The target is a winged helix-turn-helix domain-containing protein from Xanthomonadaceae, possibly just one domain of it, and the binder is a nanobody.

Target sequence: MPRKHQTEKLLTALRQRPMTAAEIWRELSIARASARVYDLRAAGYDIRSQEITVRNQDGEPCRVARYSLGSAQQSLIPSHPGRGVITQ

Starting nanobody: EVQLQASGGGLVQAGGSLRLSCAASGRTFSDYDMAWFRQAPGKEREFVTAIATDGVSTSYTDSVKGRFTISRDNAKNTVYLEMNSLKPEDTAVYYCATIRYIGGYFIVDTDGLQYWGQGTQVTVSS

The predicted pose of the binder on its target:
């Protein structure tokens, strides 16, 4: 998949909700989330990173990045019922 | 689209047991990974345990391992929390919630797109 297609796919998804690298990989088929995030930032998009906690099946906590689009550029129509997610 | 109701709390002596239930309404319960969180007075809400849609992929916070067991019955749209060897520090309001399990990890950060049930009080006296 061309890098330009991956960048557009990631932007479209981030307009709907924040995503971790694992979600970007598994749901969007984008293996290098940080590289596509860099490309979006270079194109002028306000992509924010928040460190969040996830847990594996052994109960071990891990801190991972969750990427989000700044609220001025995010869709106000959530993909999840009820409301959109706005994270810093 | 999903409404959650936690129940089964109560007052119990230290060392005792309780079983919490989280009943879900809606046709999509089997699509949701589920978790229990708890909030003690004056503390922030914390992760307790989670179970994926497959009913076998689970995670437990260290303080409850070996004492608490999460399970689910998708036919009954219900998640259970079996709590044994209860301690006074387990005293809290317990909440069930939807979460995500992806890439081998439960996303337990509570910001965002989660459906929350009303809580049930668990009080463990010494």
């Amino acid at each position: 998949m061309p890098r330009k297609h991956q960048t557009e796919k990631l932007l479209t998804a981030l307009r709907q909700r924040p995503m971790t690298a694992a979600e970007i990989w598994r749901e969007l088929s984008i293996a290098r989330a940080s590289a596509r995030v860099y490309d979006l930032r270079a194109a002028g998009y306000d992509i924010r990173s928040q460190e969040i906690t996830v847990r594996n099946q052994d109960g071990e906590p891990c801190r991972v990045a969750r990427y989000s689009l700044g609220s001025a550029q995010q869709s106000l129509i959530p993909s999840h019922p009820g409301r959109g997610v706005i994270t810093q | 689209e999903v409404q959650l109701q936690a129940s089964g709390g109560g007052l119990v002596q230290a060392g005792g047991s309780l079983r919490l239930s989280c009943a879900a309404s809606g046709r999509t319960f089997s699509d949701y990974d589920m978790a229990w969180f708890r909030q003690a007075p004056g503390k922030e809400r914390e992760f307790v345990t989670a179970i994926a849609t497959d009913g076998v992929s689970t995670s437990y916070t260290d303080s409850v391992k070996g004492r608490f067991t999460i399970s689910r019955d998708n036919a009954k749209n219900t998640v259970y929390l079996e709590m044994n060897s209860l301690k006074p520090e387990d005293t809290a309001v317990y909440y069930c919630a939807t979460i995500r399990y992806i890439g081998g990890y439960f996303i337990v950060d509570t910001d965002g797109l989660q459906y929350w049930g009303q809580g049930t009080q668990v009080t463990v006296s010494s």

The site spans a helical surface of the target, with Ala22, Glu23, Arg26 and Glu27, and a neighboring strand region that includes Gln50 through Asn56, Arg63 and Arg66. The nanobody meets it mainly through CDR3, with help from CDR2 and the framework. Numbering is sequential along each chain, with no antibody scheme applied.

Every structure here, and every rise, fall or lack of change in binding, is estimated by computation rather than measured. Each candidate carries substitutions in the nanobody and is compared with the parent, the best design up to that point.

We begin with Tyr105Leu, Phe106Trp, Val108Trp and Leu113Asn, all in CDR3. Tyr105 lies against the target's Val54, Arg55 and Asn56, while Phe106 and Val108 pair their backbones with its Arg55 and Thr53, respectively. Leu113 has no lasting contact. Computed binding goes down sharply. No reliable pose emerges; disturbed strand pairing is plausible, but we cannot single out a substitution.

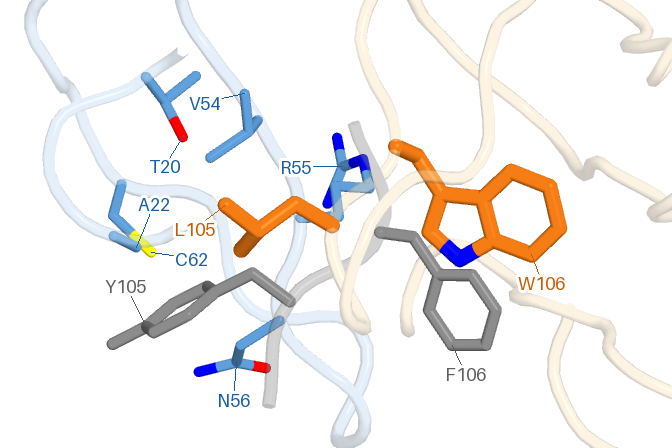
Tyr105Leu and Phe106Trp near the target's Val54, Arg55 and Asn56, with old side chains gray, new ones orange and target residues blue. Throughout, dashed lines are the polar contacts of just the one model drawn; some don't hold up in repeat predictions, and the text doesn't count them.

The next candidate combines Ser57Thr and Ser59Asn in CDR2 with Phe106Asn and Tyr115Asp in CDR3. Ser57 grazes the target's Gln57, Ser59 hydrogen-bonds to its Asn56 backbone, Phe106 pairs with its Arg55, and Tyr115 makes no regular contact. Down goes computed binding, by a wide margin. The complex cannot be placed with confidence, so the cause stays open.

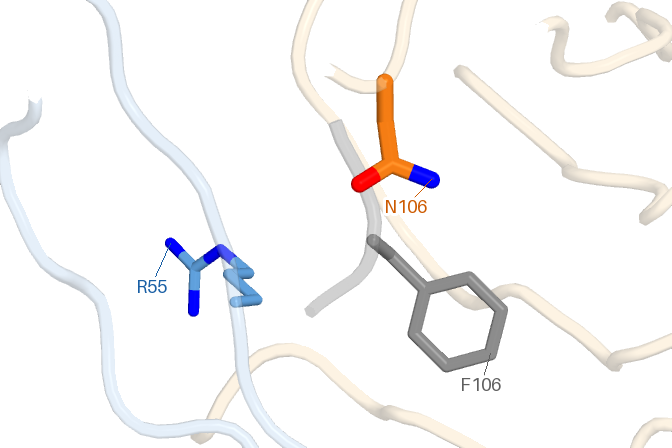
Phe106Asn beside the target's Arg55.

Now take Gly112Val, at a CDR3 position with no consistent hold on the target. Computed binding goes up. Val112 rests against the target's Arg66, probably supplying nonpolar surface that glycine lacks. Nearby, the binder's Asp109 gives up its salt bridge to Arg66 but gains packing and a hydrogen bond at Thr53, where Val108 loses its packing. This candidate becomes the parent.

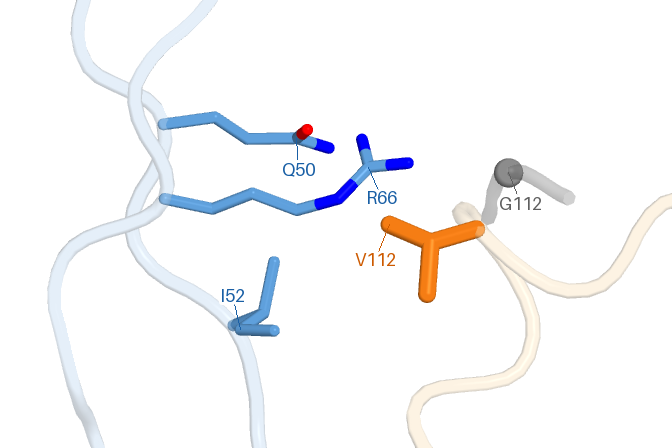
Gly112Val with the target's Gln50, Ile52 and Arg66.

Arg100Thr replaces a CDR3 arginine that forms salt bridges with the target's Glu23 and Glu27, while sitting near the like charge of its Arg17. Here computed binding goes down. Thr100 keeps no dependable contact, and the binder's Tyr105 slips off Arg55. Attraction to the glutamates apparently outweighs any repulsion from Arg17.

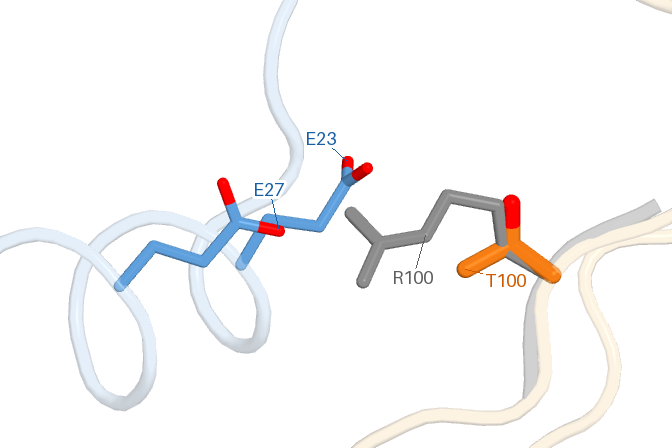
Arg100Thr with the target's Glu23 and Glu27.

What about Tyr105Ile, where the tyrosine spreads over the target's Val54, Arg55 and Asn56? The result is a drop in computed binding. Ile105 touches only Val54, which suggests that being hydrophobic is not enough and that engaging Arg55 and Asn56 also matters.

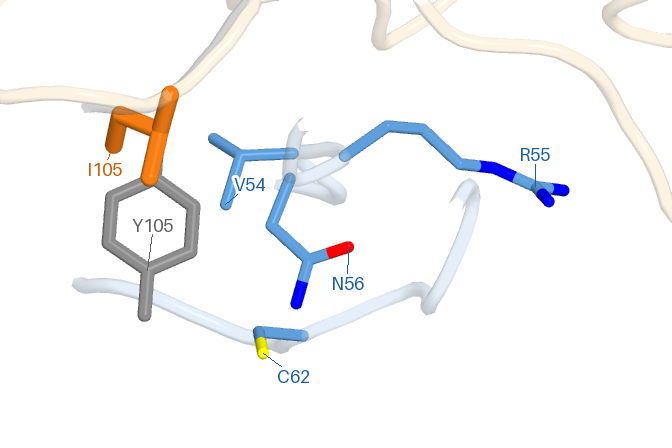
Tyr105Ile with the target's Val54, Arg55 and Asn56.

Gly103Asp, Tyr105Arg, Phe106Leu and Val108Leu come together in CDR3. Gly103 brushes the target's Arg26, while Tyr105, Phe106 and Val108 line the stretch from its Val54 to Asn56. Computed binding goes far down. There is no trustworthy pose to inspect. A positive charge near the target's Arg55 could be unwelcome, though any of these substitutions might contribute.

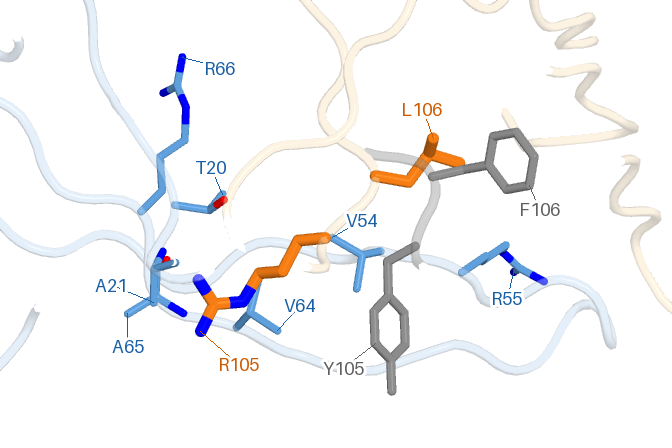
Tyr105Arg and Phe106Leu near the target's Val54 and Arg55.

Another candidate carries Tyr32Leu, Ile102Val, Tyr105Asn and Val108Thr. Tyr32, in CDR1, has no stable contact. In CDR3, Ile102 leans on the target's Glu23, Arg26 and Glu27, Tyr105 covers Val54 through Asn56, and Val108 touches Val54 and Arg55. With these, computed binding goes up.

Val102 now sits against Ala22, Glu23 and Arg26. Asn105 stays on Val54 and Arg55 and hydrogen-bonds to the Asn56 backbone, while Thr108 pairs with Thr53 and makes a further hydrogen bond to its backbone. Leu32 remains uninvolved. Elsewhere, the binder's Val112 reaches Ile52, and its Tyr101 stops packing against Gln57. Small polar side chains seem to suit the strand's exposed backbone, but the credit belongs to the set, which all passes into the new parent.

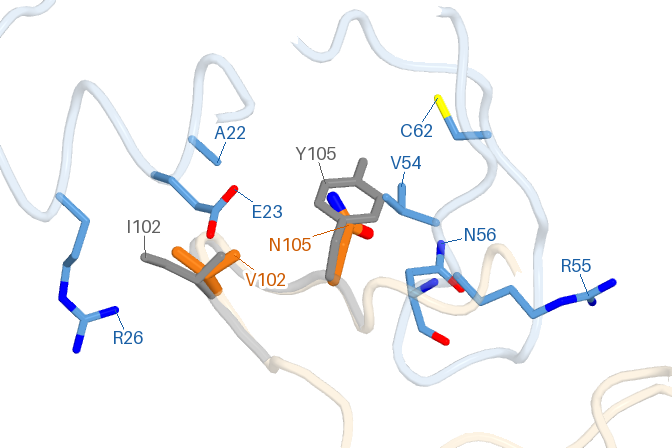
Ile102Val and Tyr105Asn with the target's Ala22, Glu23, Arg26 and Val54 through Asn56.

Thr108Trp changes the threonine that bonds to the target's Thr53 backbone and lies against its Arg55. Computed binding goes down steeply, and no convincing pose remains. Valine and threonine are both accommodated here, so the likely trouble is fitting a bulky ring between closely paired strands.

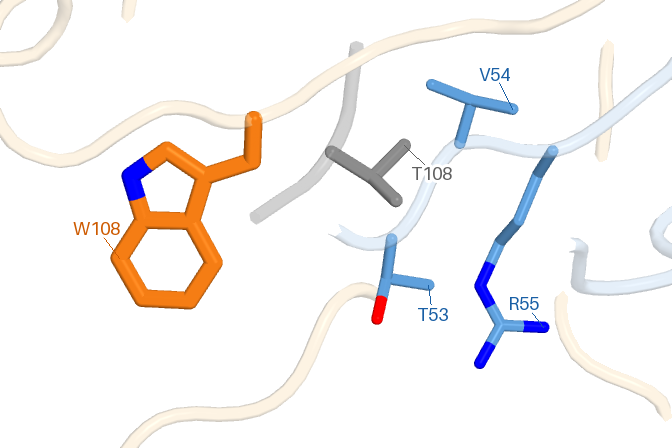
Thr108Trp with the target's Thr53, Val54 and Arg55.

Further along CDR3 come Asp111Ser and Leu113Ile. Asp111 only skims the target's Gln50, and Leu113 has no persistent partner. This pair sends computed binding up. Ser111 hydrogen-bonds to Gln50, while Ile113 still makes no regular contact. The new bond is a reasonable explanation, although an indirect effect of Ile113 cannot be excluded. Both are carried into the parent.

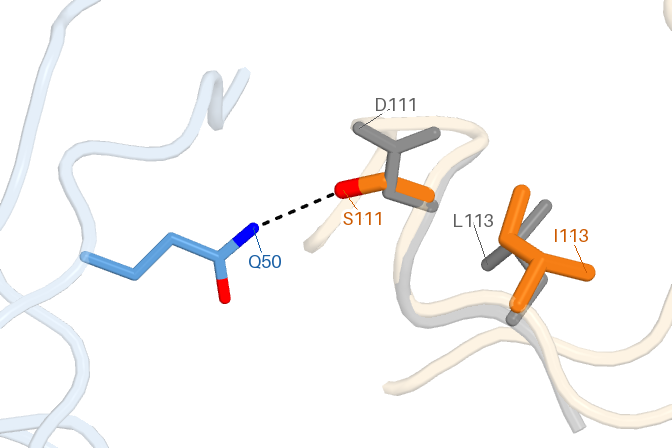
Asp111Ser and Leu113Ile with the target's Gln50.

Back at the helix, Val102Phe replaces the valine nestled against the target's Ala22, Glu23 and Arg26. We see computed binding go down heavily. Phe102 keeps those contacts and adds Glu27, but the binder's Arg100 loses its packing on Glu23, and its Asn105 loses both Arg55 and the bond to Asn56. The ring may gain its own contact by displacing the rest of the loop.

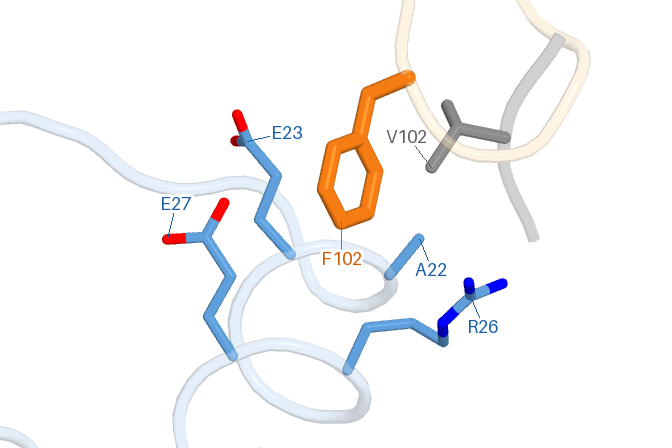
Val102Phe with the target's Ala22, Glu23, Arg26 and Glu27.

Consider Ile107Glu, in the middle of CDR3, where the isoleucine rests on the target's Val54. There is a large fall in computed binding. Glu107 touches Ile52 and Val54 but brings its negative charge close to Glu23. The binder's Arg100 also loses its salt bridge to Glu27, and its Val102 leaves Ala22 and Arg26. Repulsion probably loosens the hold on the helix.

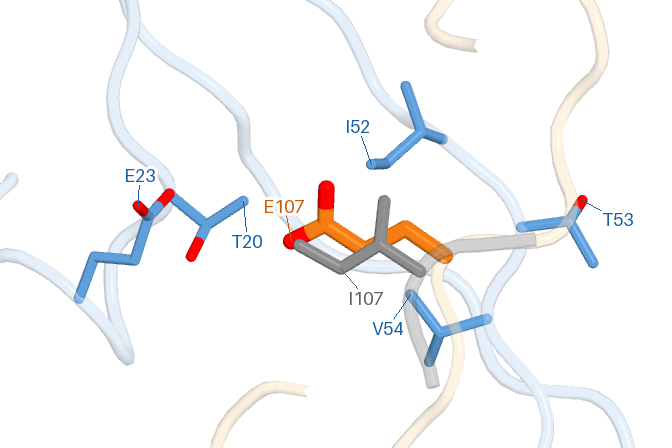
Ile107Glu with the target's Glu23, Ile52 and Val54.

Arg100His returns to the arginine that bridges to the target's Glu23 and Glu27. Computed binding goes a long way down, leaving no credible pose. Histidine is shorter and mostly uncharged at neutral pH, so, like threonine, it presumably cannot serve those glutamates. The contacts do not explain the greater size of this loss.

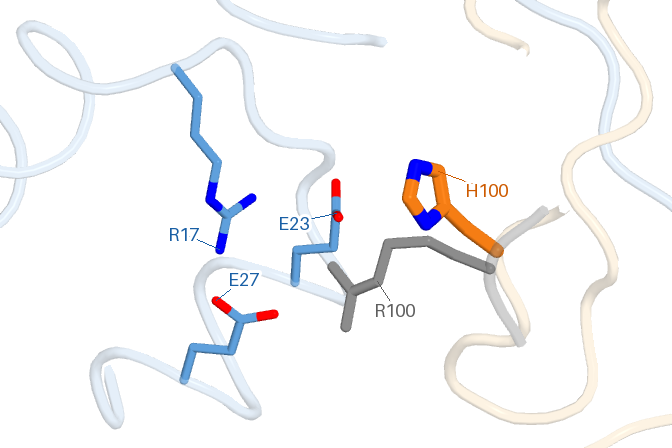
Arg100His with the target's Arg17, Glu23 and Glu27.

Next, Arg100Thr is paired with Asp109Arg. Arg100 holds the same glutamates, while Asp109 packs against the target's Ile52 and Thr53, bonds to the Thr53 backbone and, in this parent, forms a salt bridge with Arg63. Together they take computed binding sharply down. The pose is unresolved. Arg100Thr already hurt in an earlier parent, and a positive charge facing Arg63 plausibly adds to the damage.

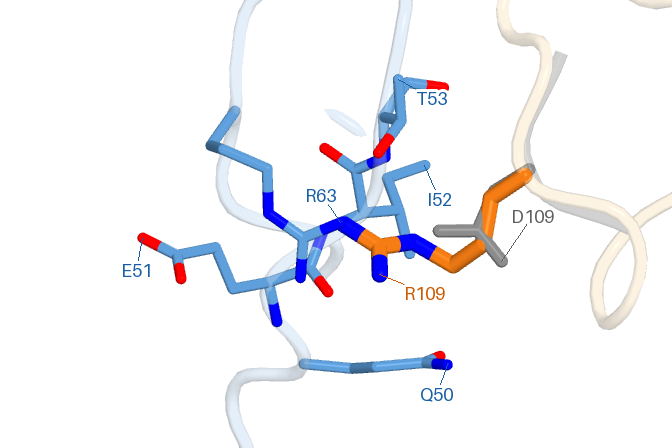
Asp109Arg with the target's Ile52, Thr53 and Arg63.

Phe106Trp, Ile107Val, Asp109Ser and Val112Phe all lie along CDR3. Phe106 pairs with the target's Arg55, Ile107 touches Val54, Asp109 engages Ile52, Thr53 and Arg63, and Val112 rests on Ile52 and Arg66. Computed binding goes down greatly. With no dependable pose, added bulk and the missing negative charge are both only suspects.

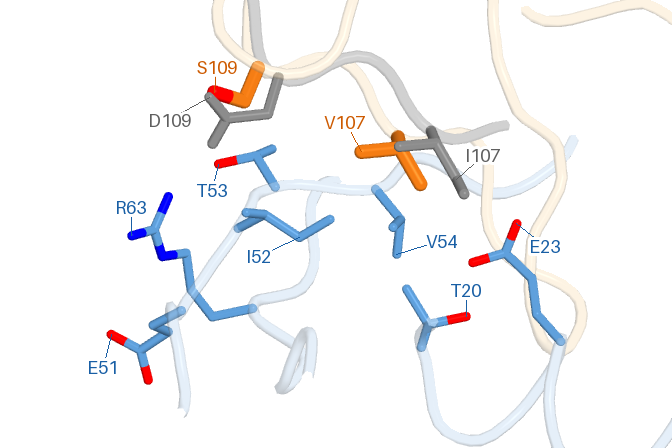
Asp109Ser and Ile107Val with the target's Ile52, Thr53, Val54 and Arg63.

Then we have Phe106Asp with Ser111His. Phe106 meets the target's Arg55 backbone to backbone, and Ser111 hydrogen-bonds to its Gln50. The candidate shows a steep decline in computed binding, and its placement is uncertain. The phenylalanine ring might support the loop's shape, or histidine might fit poorly beside Gln50; we cannot separate the two.

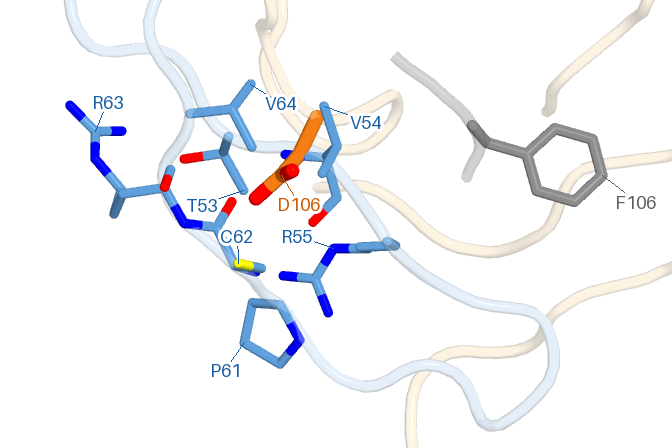
Phe106Asp near the target's Val54, Arg55 and Arg63.

Thr58Pro in CDR2 joins Phe106Tyr, Asp109Gly and Ser111Ala in CDR3. Thr58 lightly touches the target's Gln57, and the others bond to its Arg55, its Thr53 and Arg63, and its Gln50, respectively. Once more, computed binding goes far down. No firm pose is found. Glycine and alanine cannot make side-chain hydrogen bonds, which may matter, but proline could also distort CDR2.

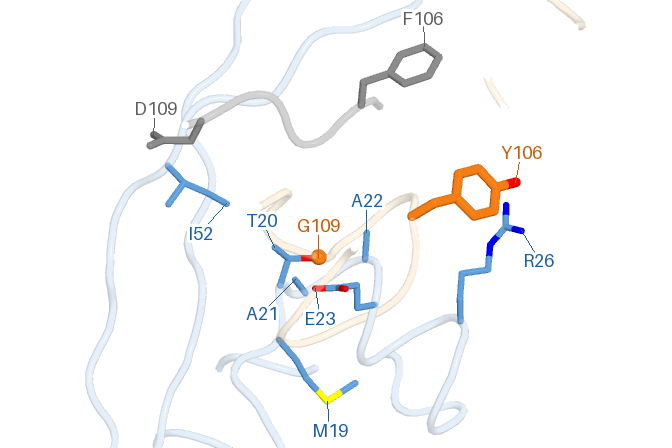
Asp109Gly and Phe106Tyr with the target's Ala22, Glu23, Arg26 and Ile52.

Val102Ala and Thr108Arg touch both parts of the site: Val102 sits on the target's Ala22, Glu23 and Arg26, and Thr108 on its Thr53 and Arg55. Computed binding goes down dramatically, without a well-defined pose. Alanine may leave the helix underpacked, and arginine may crowd or repel the target's Arg55, but neither is tested alone.

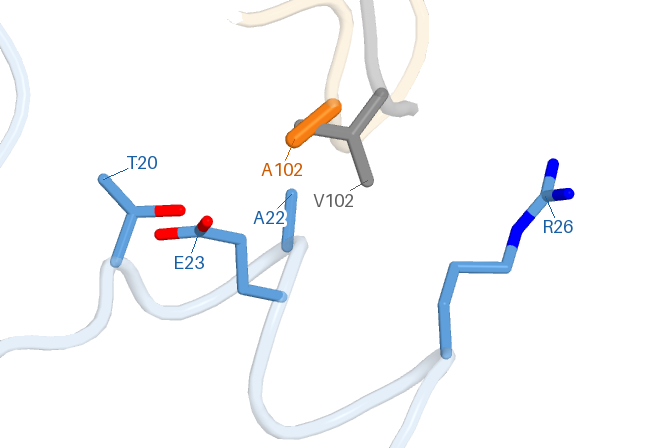
Val102Ala with the target's Ala22, Glu23 and Arg26.

Asn105Lys swaps out the asparagine that lies on the target's Val54 and Arg55 and bonds to its Asn56 backbone. The effect on computed binding is a large decrease, and no pose can be trusted. Neutral tyrosine and asparagine both engage this stretch, whereas lysine probably suffers from bringing a positive charge next to Arg55.

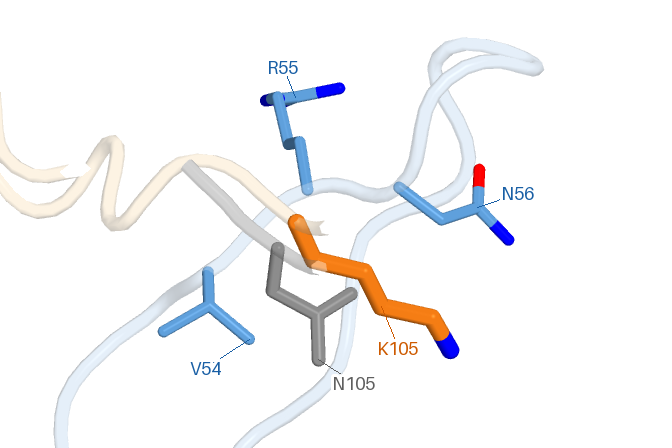
Asn105Lys with the target's Val54, Arg55 and Asn56.

Thr58Asn comes with Asp109Leu. Thr58 is marginal against the target's Gln57, while Asp109 holds its Ile52, Thr53 and Arg63. Computed binding goes down substantially, again with no secure pose. Losing the aspartate's polar contacts is the likelier cause, though the CDR2 substitution cannot be cleared.

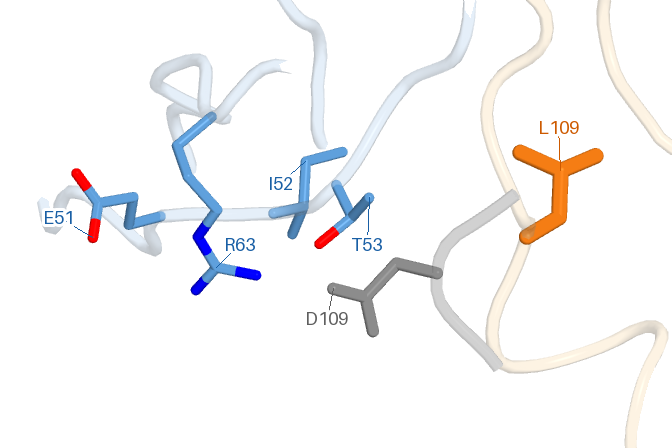
Asp109Leu with the target's Glu51, Ile52, Thr53 and Arg63.

The best design overall therefore carries Tyr32Leu, Ile102Val, Tyr105Asn, Val108Thr, Asp111Ser, Gly112Val and Leu113Ile. Its computed binding is far above that of the starting nanobody, and its interface is predicted with confidence.

Final sequence: EVQLQASGGGLVQAGGSLRLSCAASGRTFSDLDMAWFRQAPGKEREFVTAIATDGVSTSYTDSVKGRFTISRDNAKNTVYLEMNSLKPEDTAVYYCATIRYVGGNFITDTSVIQYWGQGTQVTVSS

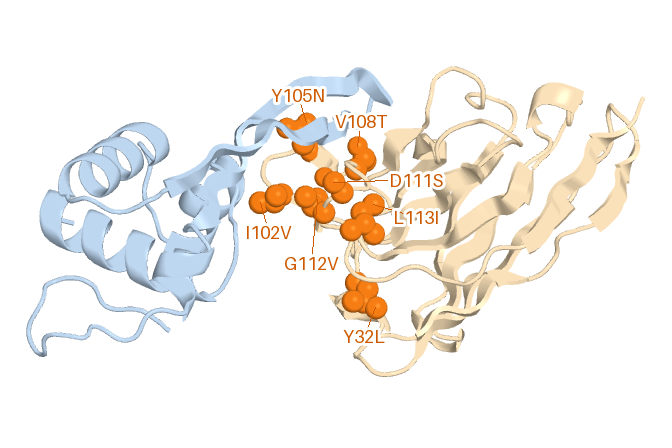
The whole final complex, with the target pale blue, the binder pale orange and side chains that differ from the start as orange spheres.

So what does this target want? The predictions favor a CDR3 that pairs with the target's strand at Thr53 and Arg55 while also holding the helix. On the helix side, that means arginine at binder position 100 for Glu23 and Glu27, and a modest aliphatic side chain at 102. Along the strand, they favor a hydrophobic residue at 107 and a small one at 112, together with compact hydrogen-bonding side chains: asparagine at 105, threonine at 108 and serine at 111, each of which arrived alongside other substitutions.

The binder's Phe106 and Asp109 are worth keeping, since every candidate that alters either fares much worse, although neither is ever changed alone. Its Phe47, Ser59, Lys65 and Tyr101 complete the modelled interface around the target's Arg55 through Asp58. The predictions argue against large rings at 102 or 108, a negative charge at 107, isoleucine or a positive charge at 105, and giving up the arginine at 100.